Student: What is the target?

Tutor: It is a hemerythrin-like domain-containing protein from Eubacteriales Family XII. Incertae Sedis, possibly just one domain of it. The site is mostly helical, mixing hydrophobic and charged side chains. All structures and binding effects here come from calculation, not experiment.

Student: The target sequence is: MHIYKWDESLKTDHANVDNDNHTIVKTAQTLSNLILRNDDHNKIIEAAKSLENVIFAHFELEEMMQLYSNFNNYNEHKRQHARLLKEFTRLINRIVSDPESKAHASELDRLIEQTYFDHIRKHDTEAAKYILQRDYYHN

The starting minibinder, with 72 residues, is: QSFYQKVKQSGNEIAQNLVDKLKASGEEEMVETKTVILKDDNGQPVKIEITIRTRKVGDSIPTEVRYRLLPQ

Computed backbone of the complex, before any changes:
């Protein structure tokens, strides 16, 4: 099992965005650990729904801030969020339906490490610059 | 406090109030939409629509939040 960790490569220069991304990673780690030890199924289901909610809330807030800041790649970033959320929601629904399957922990860890981290490094860093430097496209 | 944190805090306050309302009701879920006006980091007013959905799930009452930037 490959356990990912929060590290400096995930920072975007926007402390609030970084805190939200860190919360998502920790929530995912908690869920993965509950699944791996075959914990109480209601706890697994509640943690899965919690993960879905924190991801959705973060994407909603970030997209609103990007729109407010006139981020020139807003539409592409929103499409990337929609793709990520669809992947997370599909996995969350499988976890809720079959909480005893340990394979879901590996699927979650891969989705976080390979897809979500890539999104942070490539897209959230760019968007954070616009939010912090809003007169960047003034005139 | 940054504009980002002000918006997030406003959503959290609306969400907590709605959770309290749901606990006091016989309903299984509730939705509330509120418009807030918050000053950005330059002191300019920004009008935002915040929608909270909440439902009873076992012993927890999770919330879903949506933010929409309104015409100024």
């Amino acid at each position: 099992m490959h356990i990912y960790k929060w590290d400096e490569s995930l920072k975007t220069d926007h402390a609030n965005v970084d805190n939200d991304n860190h919360t998502i990673v920790k929530t995912a780690q908690t869920l993965s650990n509950l699944i791996l030890r075959n914990d109480d199924h209601n706890k697994i289901i509640e943690a899965a729904k919690s993960l879905e909610n924190v991801i959705f809330a973060h994407f909603e807030l970030e997209e609103m801030m990007q729109l407010y800041s006139n981020f020139n790649n807003y539409n592409e970033h929103k499409r990337q969020h929609a793709r990520l959320l669809k992947e997370f929601t599909r996995l969350i629904n499988r976890i809720v339906s079959d909480p005893e399957s340990k394979a879901h922990a590996s699927e979650l860890d891969r989705l976080i490490e390979q897809t979500y981290f890539d999104h942070i490094r490539k897209h959230d860093t760019e968007a954070a610059k616009y939010i912090l430097q809003r007169d960047y496209y003034h005139n | 406090q940054s504009f980002y944190q002000k918006v997030k805090q406003s959503g959290n306050e609306i969400a907590q109030n709605l959770v309290d309302k749901l606990k006091a009701s016989g309903e299984e879920e509730m939705v509330e939409t509120k418009t807030v006006i918050l000053k950005d980091d330059n002191g300019q007013p920004v009008k935002i629509e915040i929608t909270i959905r909440t439902r009873k799930v076992g012993d927890s009452i999770p919330t879903e939040v949506r933010y929409r930037l309104l015409p100024q």

What does the substitution E64D do?

Tutor: It is predicted to diminish binding sharply. Glu64, on the binder's third strand, rests against the target's Phe56, which the shorter Asp only grazes. Holding the charge closer to the backbone may suit this spot poorly.

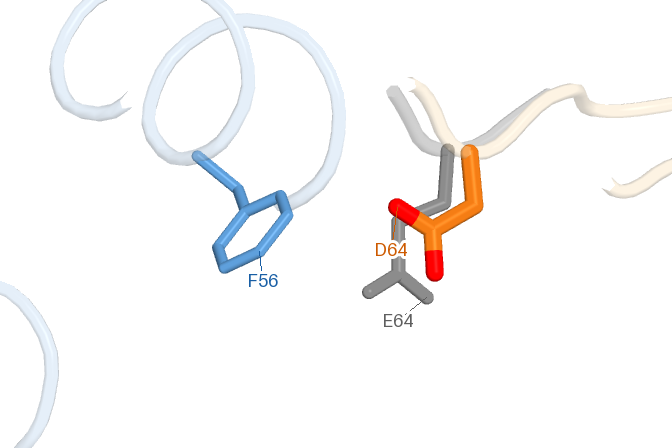
E64D beside the target's Phe56, with the old side chain gray, the new one orange and target residues blue. Throughout, dashed lines are the polar contacts of just the one model drawn; the discussion ignores those that don't recur across predictions.

Student: What about E27L, T63A and E64R together?

Tutor: Predicted affinity increases, and this becomes the working design. Arg64 keeps the Phe56 contact, adding a salt bridge to the target's Glu52 and a hydrogen bond to its Asn53. Binder position 27 stays off the interface, and 63 still just brushes Asn53. Binder Val65 loses its packing on target Ala57, and binder Tyr67 its backbone hydrogen bond to target Glu60. Arginine plausibly suits the acidic surroundings, but no single substitution can take the credit.

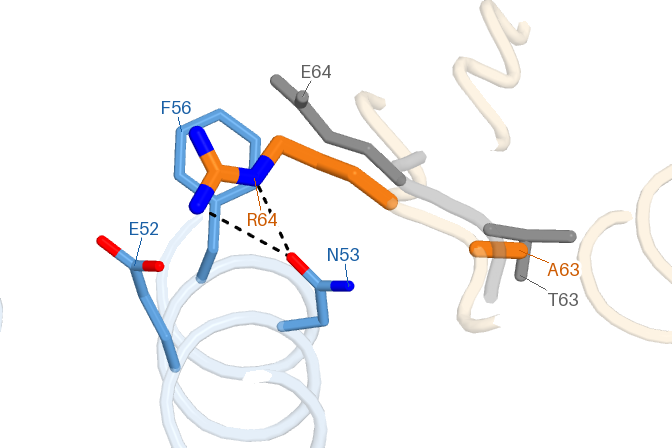
E64R and T63A with the target's Glu52, Asn53 and Phe56.

Student: And G58V?

Tutor: The modelled interaction gets stronger, so Val58 joins the working design. Glycine in this binder loop hardly reaches the target's Glu46, whereas valine packs against both Glu46 and the target's Asn42. Binder Ser60 also gains a backbone hydrogen bond to Glu46. The branched side chain probably fills space and steadies the loop.

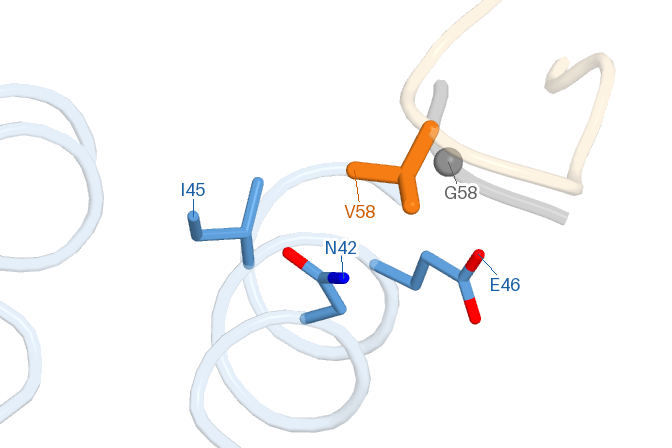
G58V with the target's Asn42, Ile45 and Glu46.

Student: How does V7S fare?

Tutor: It is far inferior by the score. Val7, in the binder's first helix, sits against the target's Leu61 and Met64. With small, polar serine, the binder has no reliable placement, perhaps because hydrophobic contact is lost.

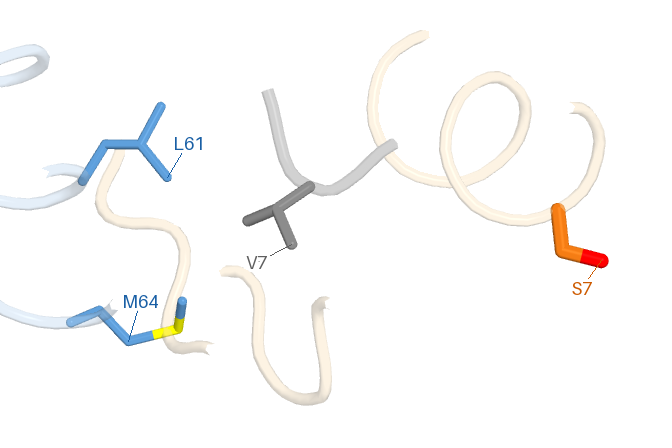
V7S overlaid on the earlier pose, near the target's Leu61 and Met64.

Student: What happens with V65I?

Tutor: Predicted affinity hardly changes, so valine stays. Both side chains on this binder strand only skim the target's Phe56, Ala57 and Glu60, and the extra carbon finds no new contact.

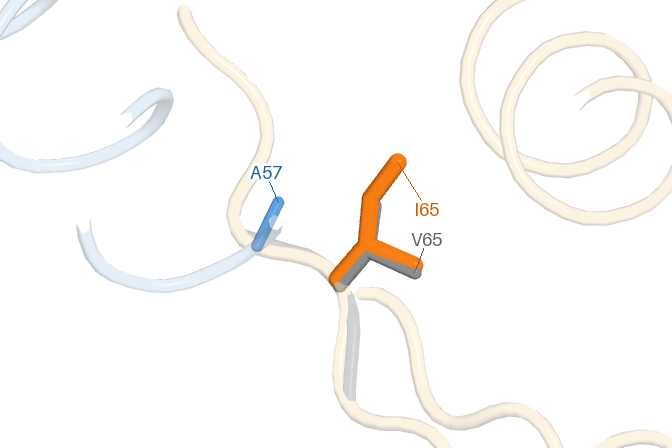
V65I beside the target's Ala57.

Student: What about S2Q, F3I and Y4R?

Tutor: They are predicted to destabilize the complex greatly, leaving its arrangement uncertain. In the working design, binder Ser2 hydrogen-bonds to target Asn16, and binder Phe3 lies against target Met65 and Tyr68. Binder Tyr4 contacts the target's His14, Asn16, Val17, Leu61 and Met65, and hydrogen-bonds to its Asp20. Losing that well-surrounded ring is a likely cause, though it is not isolated.

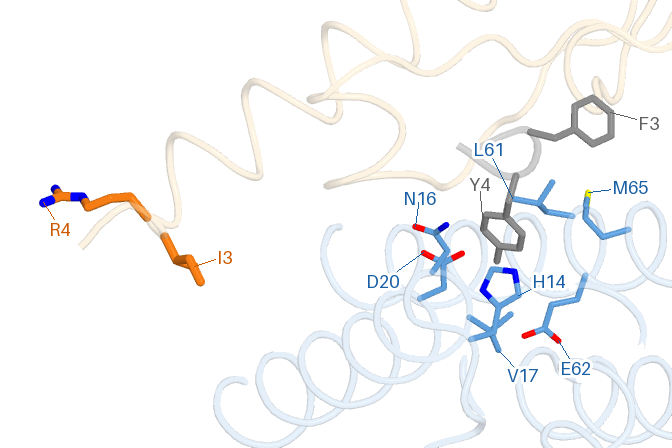
Y4R and F3I overlaid on the earlier pose, with target residues including His14, Asp20, Leu61 and Met65.

Student: And Q1M, V7S and R68K?

Tutor: The modelled interaction is about as strong as before, and the working design stands. Binder Ser7 only grazes the target's Leu61 and Met64, while binder Phe3 now reaches Met64. Binder position 1 makes no lasting contact, and 68 still barely meets Met64. Phe3 may compensate, but the contacts don't settle why serine is tolerated here and not alone.

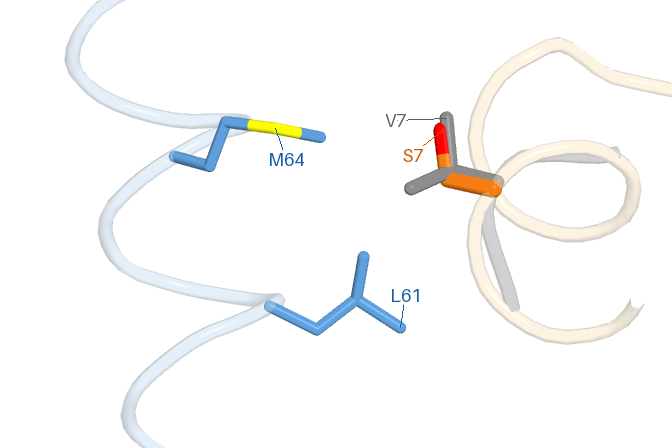
V7S with the target's Leu61 and Met64.

Student: What does I48E do?

Tutor: Predicted affinity decreases steeply, with no dependable binding arrangement. Ile48, on the binder's second strand, covers the target's Met64. Glutamate would put a charge against that greasy side chain, probably at the cost of shedding water.

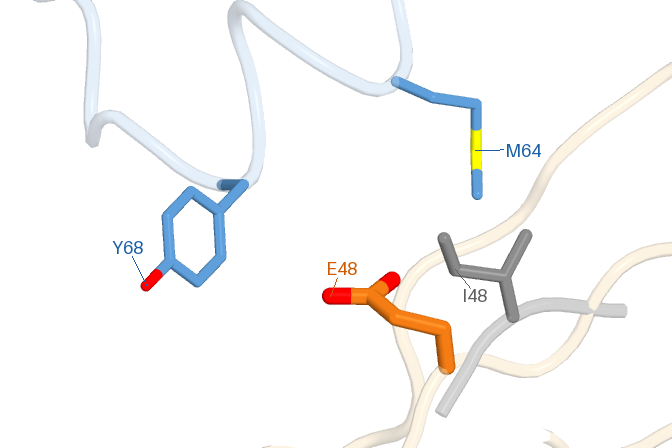
I48E near the target's Met64 and Tyr68.

Student: How about F3Y, V7T and S60T?

Tutor: This variant is predicted to diminish binding severely, and its position on the target is unclear. It adds hydroxyls at binder positions 3 and 7, which face the target's Met65 and Tyr68, and Leu61 and Met64, respectively. It also adds a branch to binder Ser60, beside target Glu46. Polarity on the hydrophobic patch could be responsible, but so could the loop change.

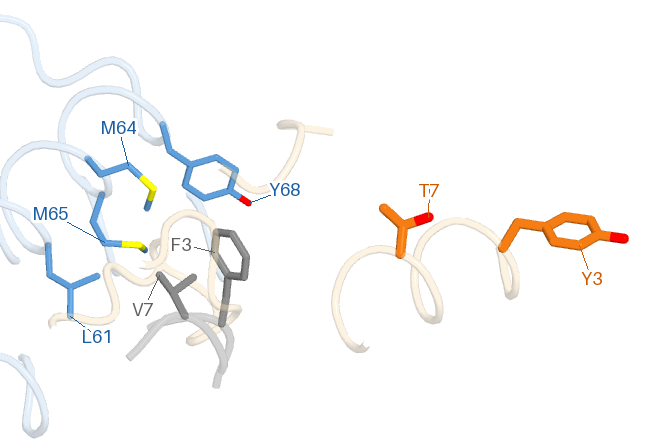
F3Y and V7T overlaid on the earlier pose, with the target's Leu61, Met64, Met65 and Tyr68.

Student: And V7Y?

Tutor: The modelled interaction gets much weaker. Binder Tyr7 keeps the target's Met64 but loses Leu61. Binder Tyr4 gains a hydrogen bond to target His58, and binder Lys8 packs against target Asp20, without making up the loss. The ring may be too bulky for valine's place.

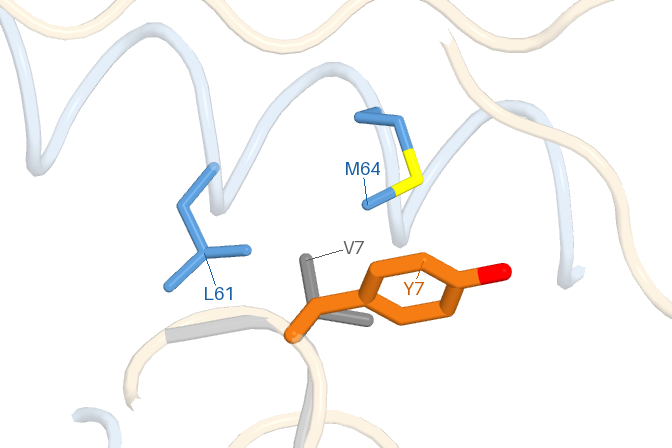
V7Y with the target's Leu61 and Met64.

Student: What happens with R64N?

Tutor: It is roughly level by the score, and arginine stays. Binder Asn64 retains the target's Phe56 but drops the salt bridge to Glu52 and the hydrogen bond to Asn53, so those bonds seem dispensable. Given the earlier Asp result, touching Phe56 and avoiding negative charge may matter more.

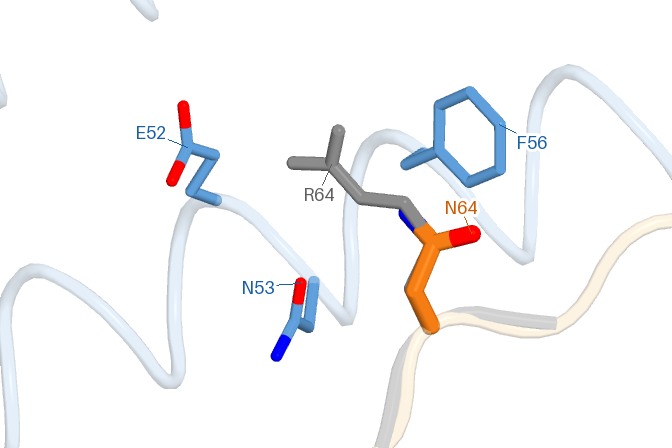
R64N with the target's Glu52, Asn53 and Phe56.

Student: What about Q5M, V57N and R66Y?

Tutor: Predicted affinity decreases greatly, and no trustworthy pose emerges. In the working design, binder Gln5 hydrogen-bonds to target Asn16, binder Val57 leans on target Lys49, and binder Arg66 lies against target Phe56 while forming a salt bridge with Glu60. The substitutions remove a polar amide, a hydrophobic contact and a positive charge, and any of these could matter.

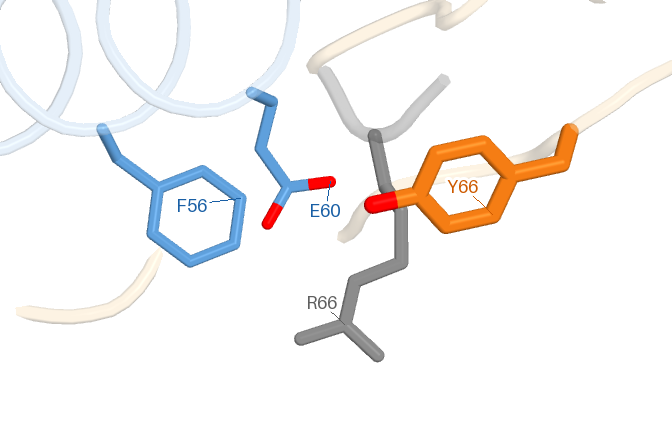
R66Y overlaid on the earlier pose, beside the target's Phe56 and Glu60.

Student: How does F3L do?

Tutor: Predicted binding is essentially unchanged, so Phe3 remains. Leucine meets the same target residues, Met65 and Tyr68, suggesting that this binder position needs hydrophobic bulk more than an aromatic ring.

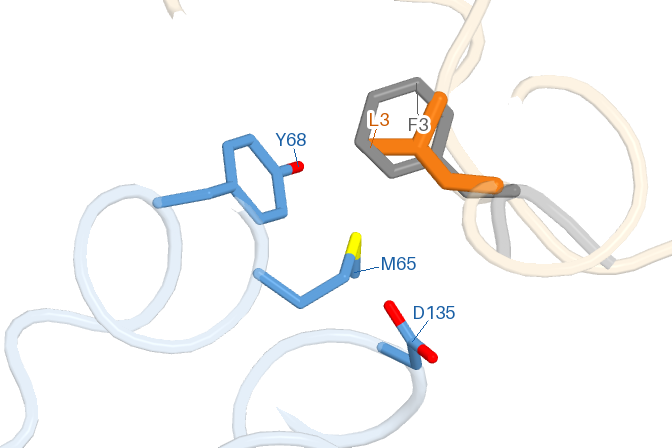
F3L with the target's Met65, Tyr68 and Asp135.

Student: And D40V?

Tutor: It is predicted to destabilize the complex markedly, with the binder's placement in doubt. Asp40, on the binder's first strand, touches and hydrogen-bonds to the target's Tyr68. Valine's side chain cannot make that bond, and may also disturb the adjoining loop.

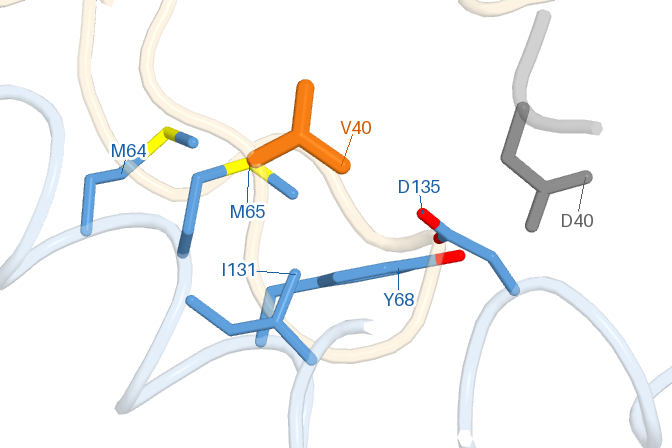
D40V overlaid on the earlier pose, with target residues including Met64, Tyr68 and Asp135.

Student: What about F3L, Q44L and I48V?

Tutor: This variant is much inferior by the score and has no well-defined pose. F3L alone is neutral, which points to the other substitutions or the combination. Binder Gln44 scarcely reaches the target's Asn139, whereas Ile48 packs against its Met64, so shortening Ile48 is a reasonable but unproven suspect.

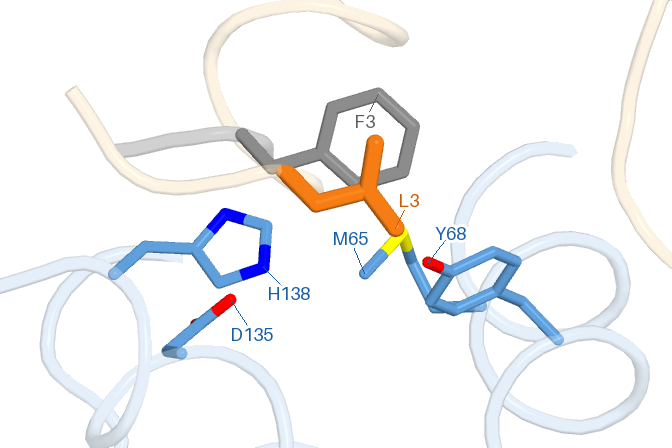
F3L with the target's Met65, Tyr68, Asp135 and His138.

Student: And Q5E, V58G and L70R?

Tutor: The modelled interaction gets far weaker. Binder Glu5 preserves the contact and hydrogen bond with target Asn16, and binder position 70 remains off the interface. Gly58 gives up the packing on the target's Asn42 and Glu46, though binder Ala63 gains a backbone hydrogen bond to target Asn53. Undoing G58V probably contributes, although the new charges may too.

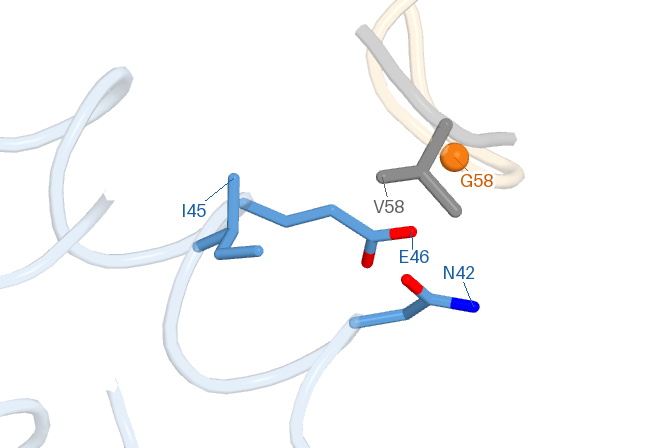
V58G with the target's Asn42, Ile45 and Glu46.

Student: What does N42T do?

Tutor: It is predicted to diminish binding heavily, leaving no convincing pose. The binder's Asn42 sits in a loop against the target's Asn139. That contact hardly explains so large an effect, but asparagine may support a turn that branched threonine fits poorly.

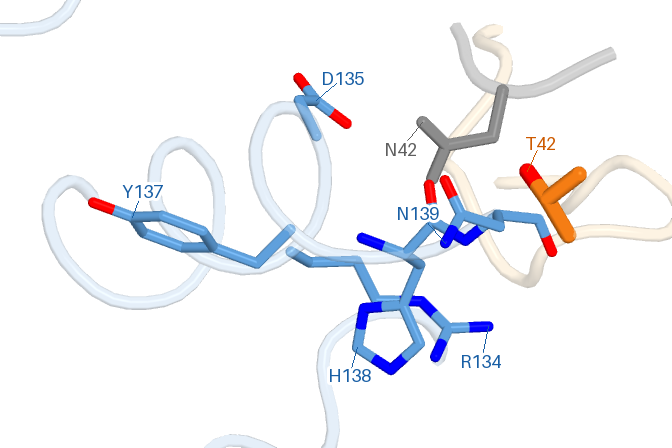
N42T overlaid on the earlier pose, with target residues including Asp135, His138 and Asn139.

Student: Which design is best overall?

Tutor: The working design carrying E27L, G58V, T63A and E64R is far superior to the start by the score, and its interface is predicted with confidence.

Its sequence is: QSFYQKVKQSGNEIAQNLVDKLKASGLEEMVETKTVILKDDNGQPVKIEITIRTRKVVDSIPARVRYRLLPQ

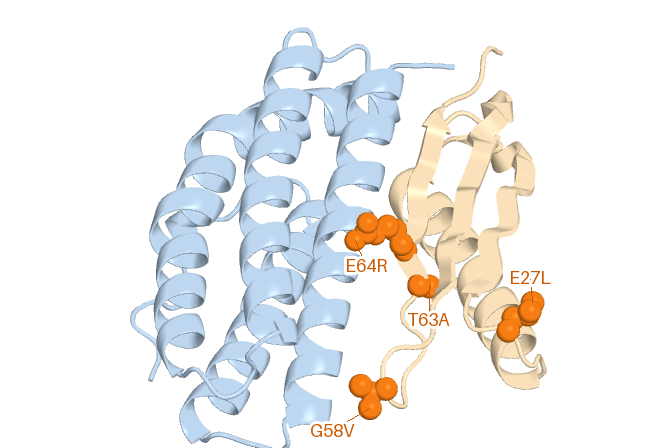
The final complex, with the target pale blue, the binder pale orange and side chains that differ from the start as orange spheres.

Student: So what does this target want from a binder?

Tutor: The predictions favor hydrophobic cover for the target's Leu61, Met64, Met65 and Tyr68. On the binder, that means Phe or Leu at 3, compact Val at 7 and Ile at 48, supported by Val46, Tyr67 and Leu69. Binder Tyr4 extends this patch and, with Lys8, engages the target's Asp20, though neither is tested alone.

Around that core, the predictions favor binder Asp40 bonding to target Tyr68, Asn at binder position 42, and Val58 against the target's Asn42 and Glu46. Near target Phe56, Arg or Asn serves at binder position 64, and Arg66 pairs with the target's Glu60.

On the binder, they disfavor Glu at 48, Asp at 64, Val at 40, Thr at 42 and Tyr at 7, while small polar residues at 7 are risky.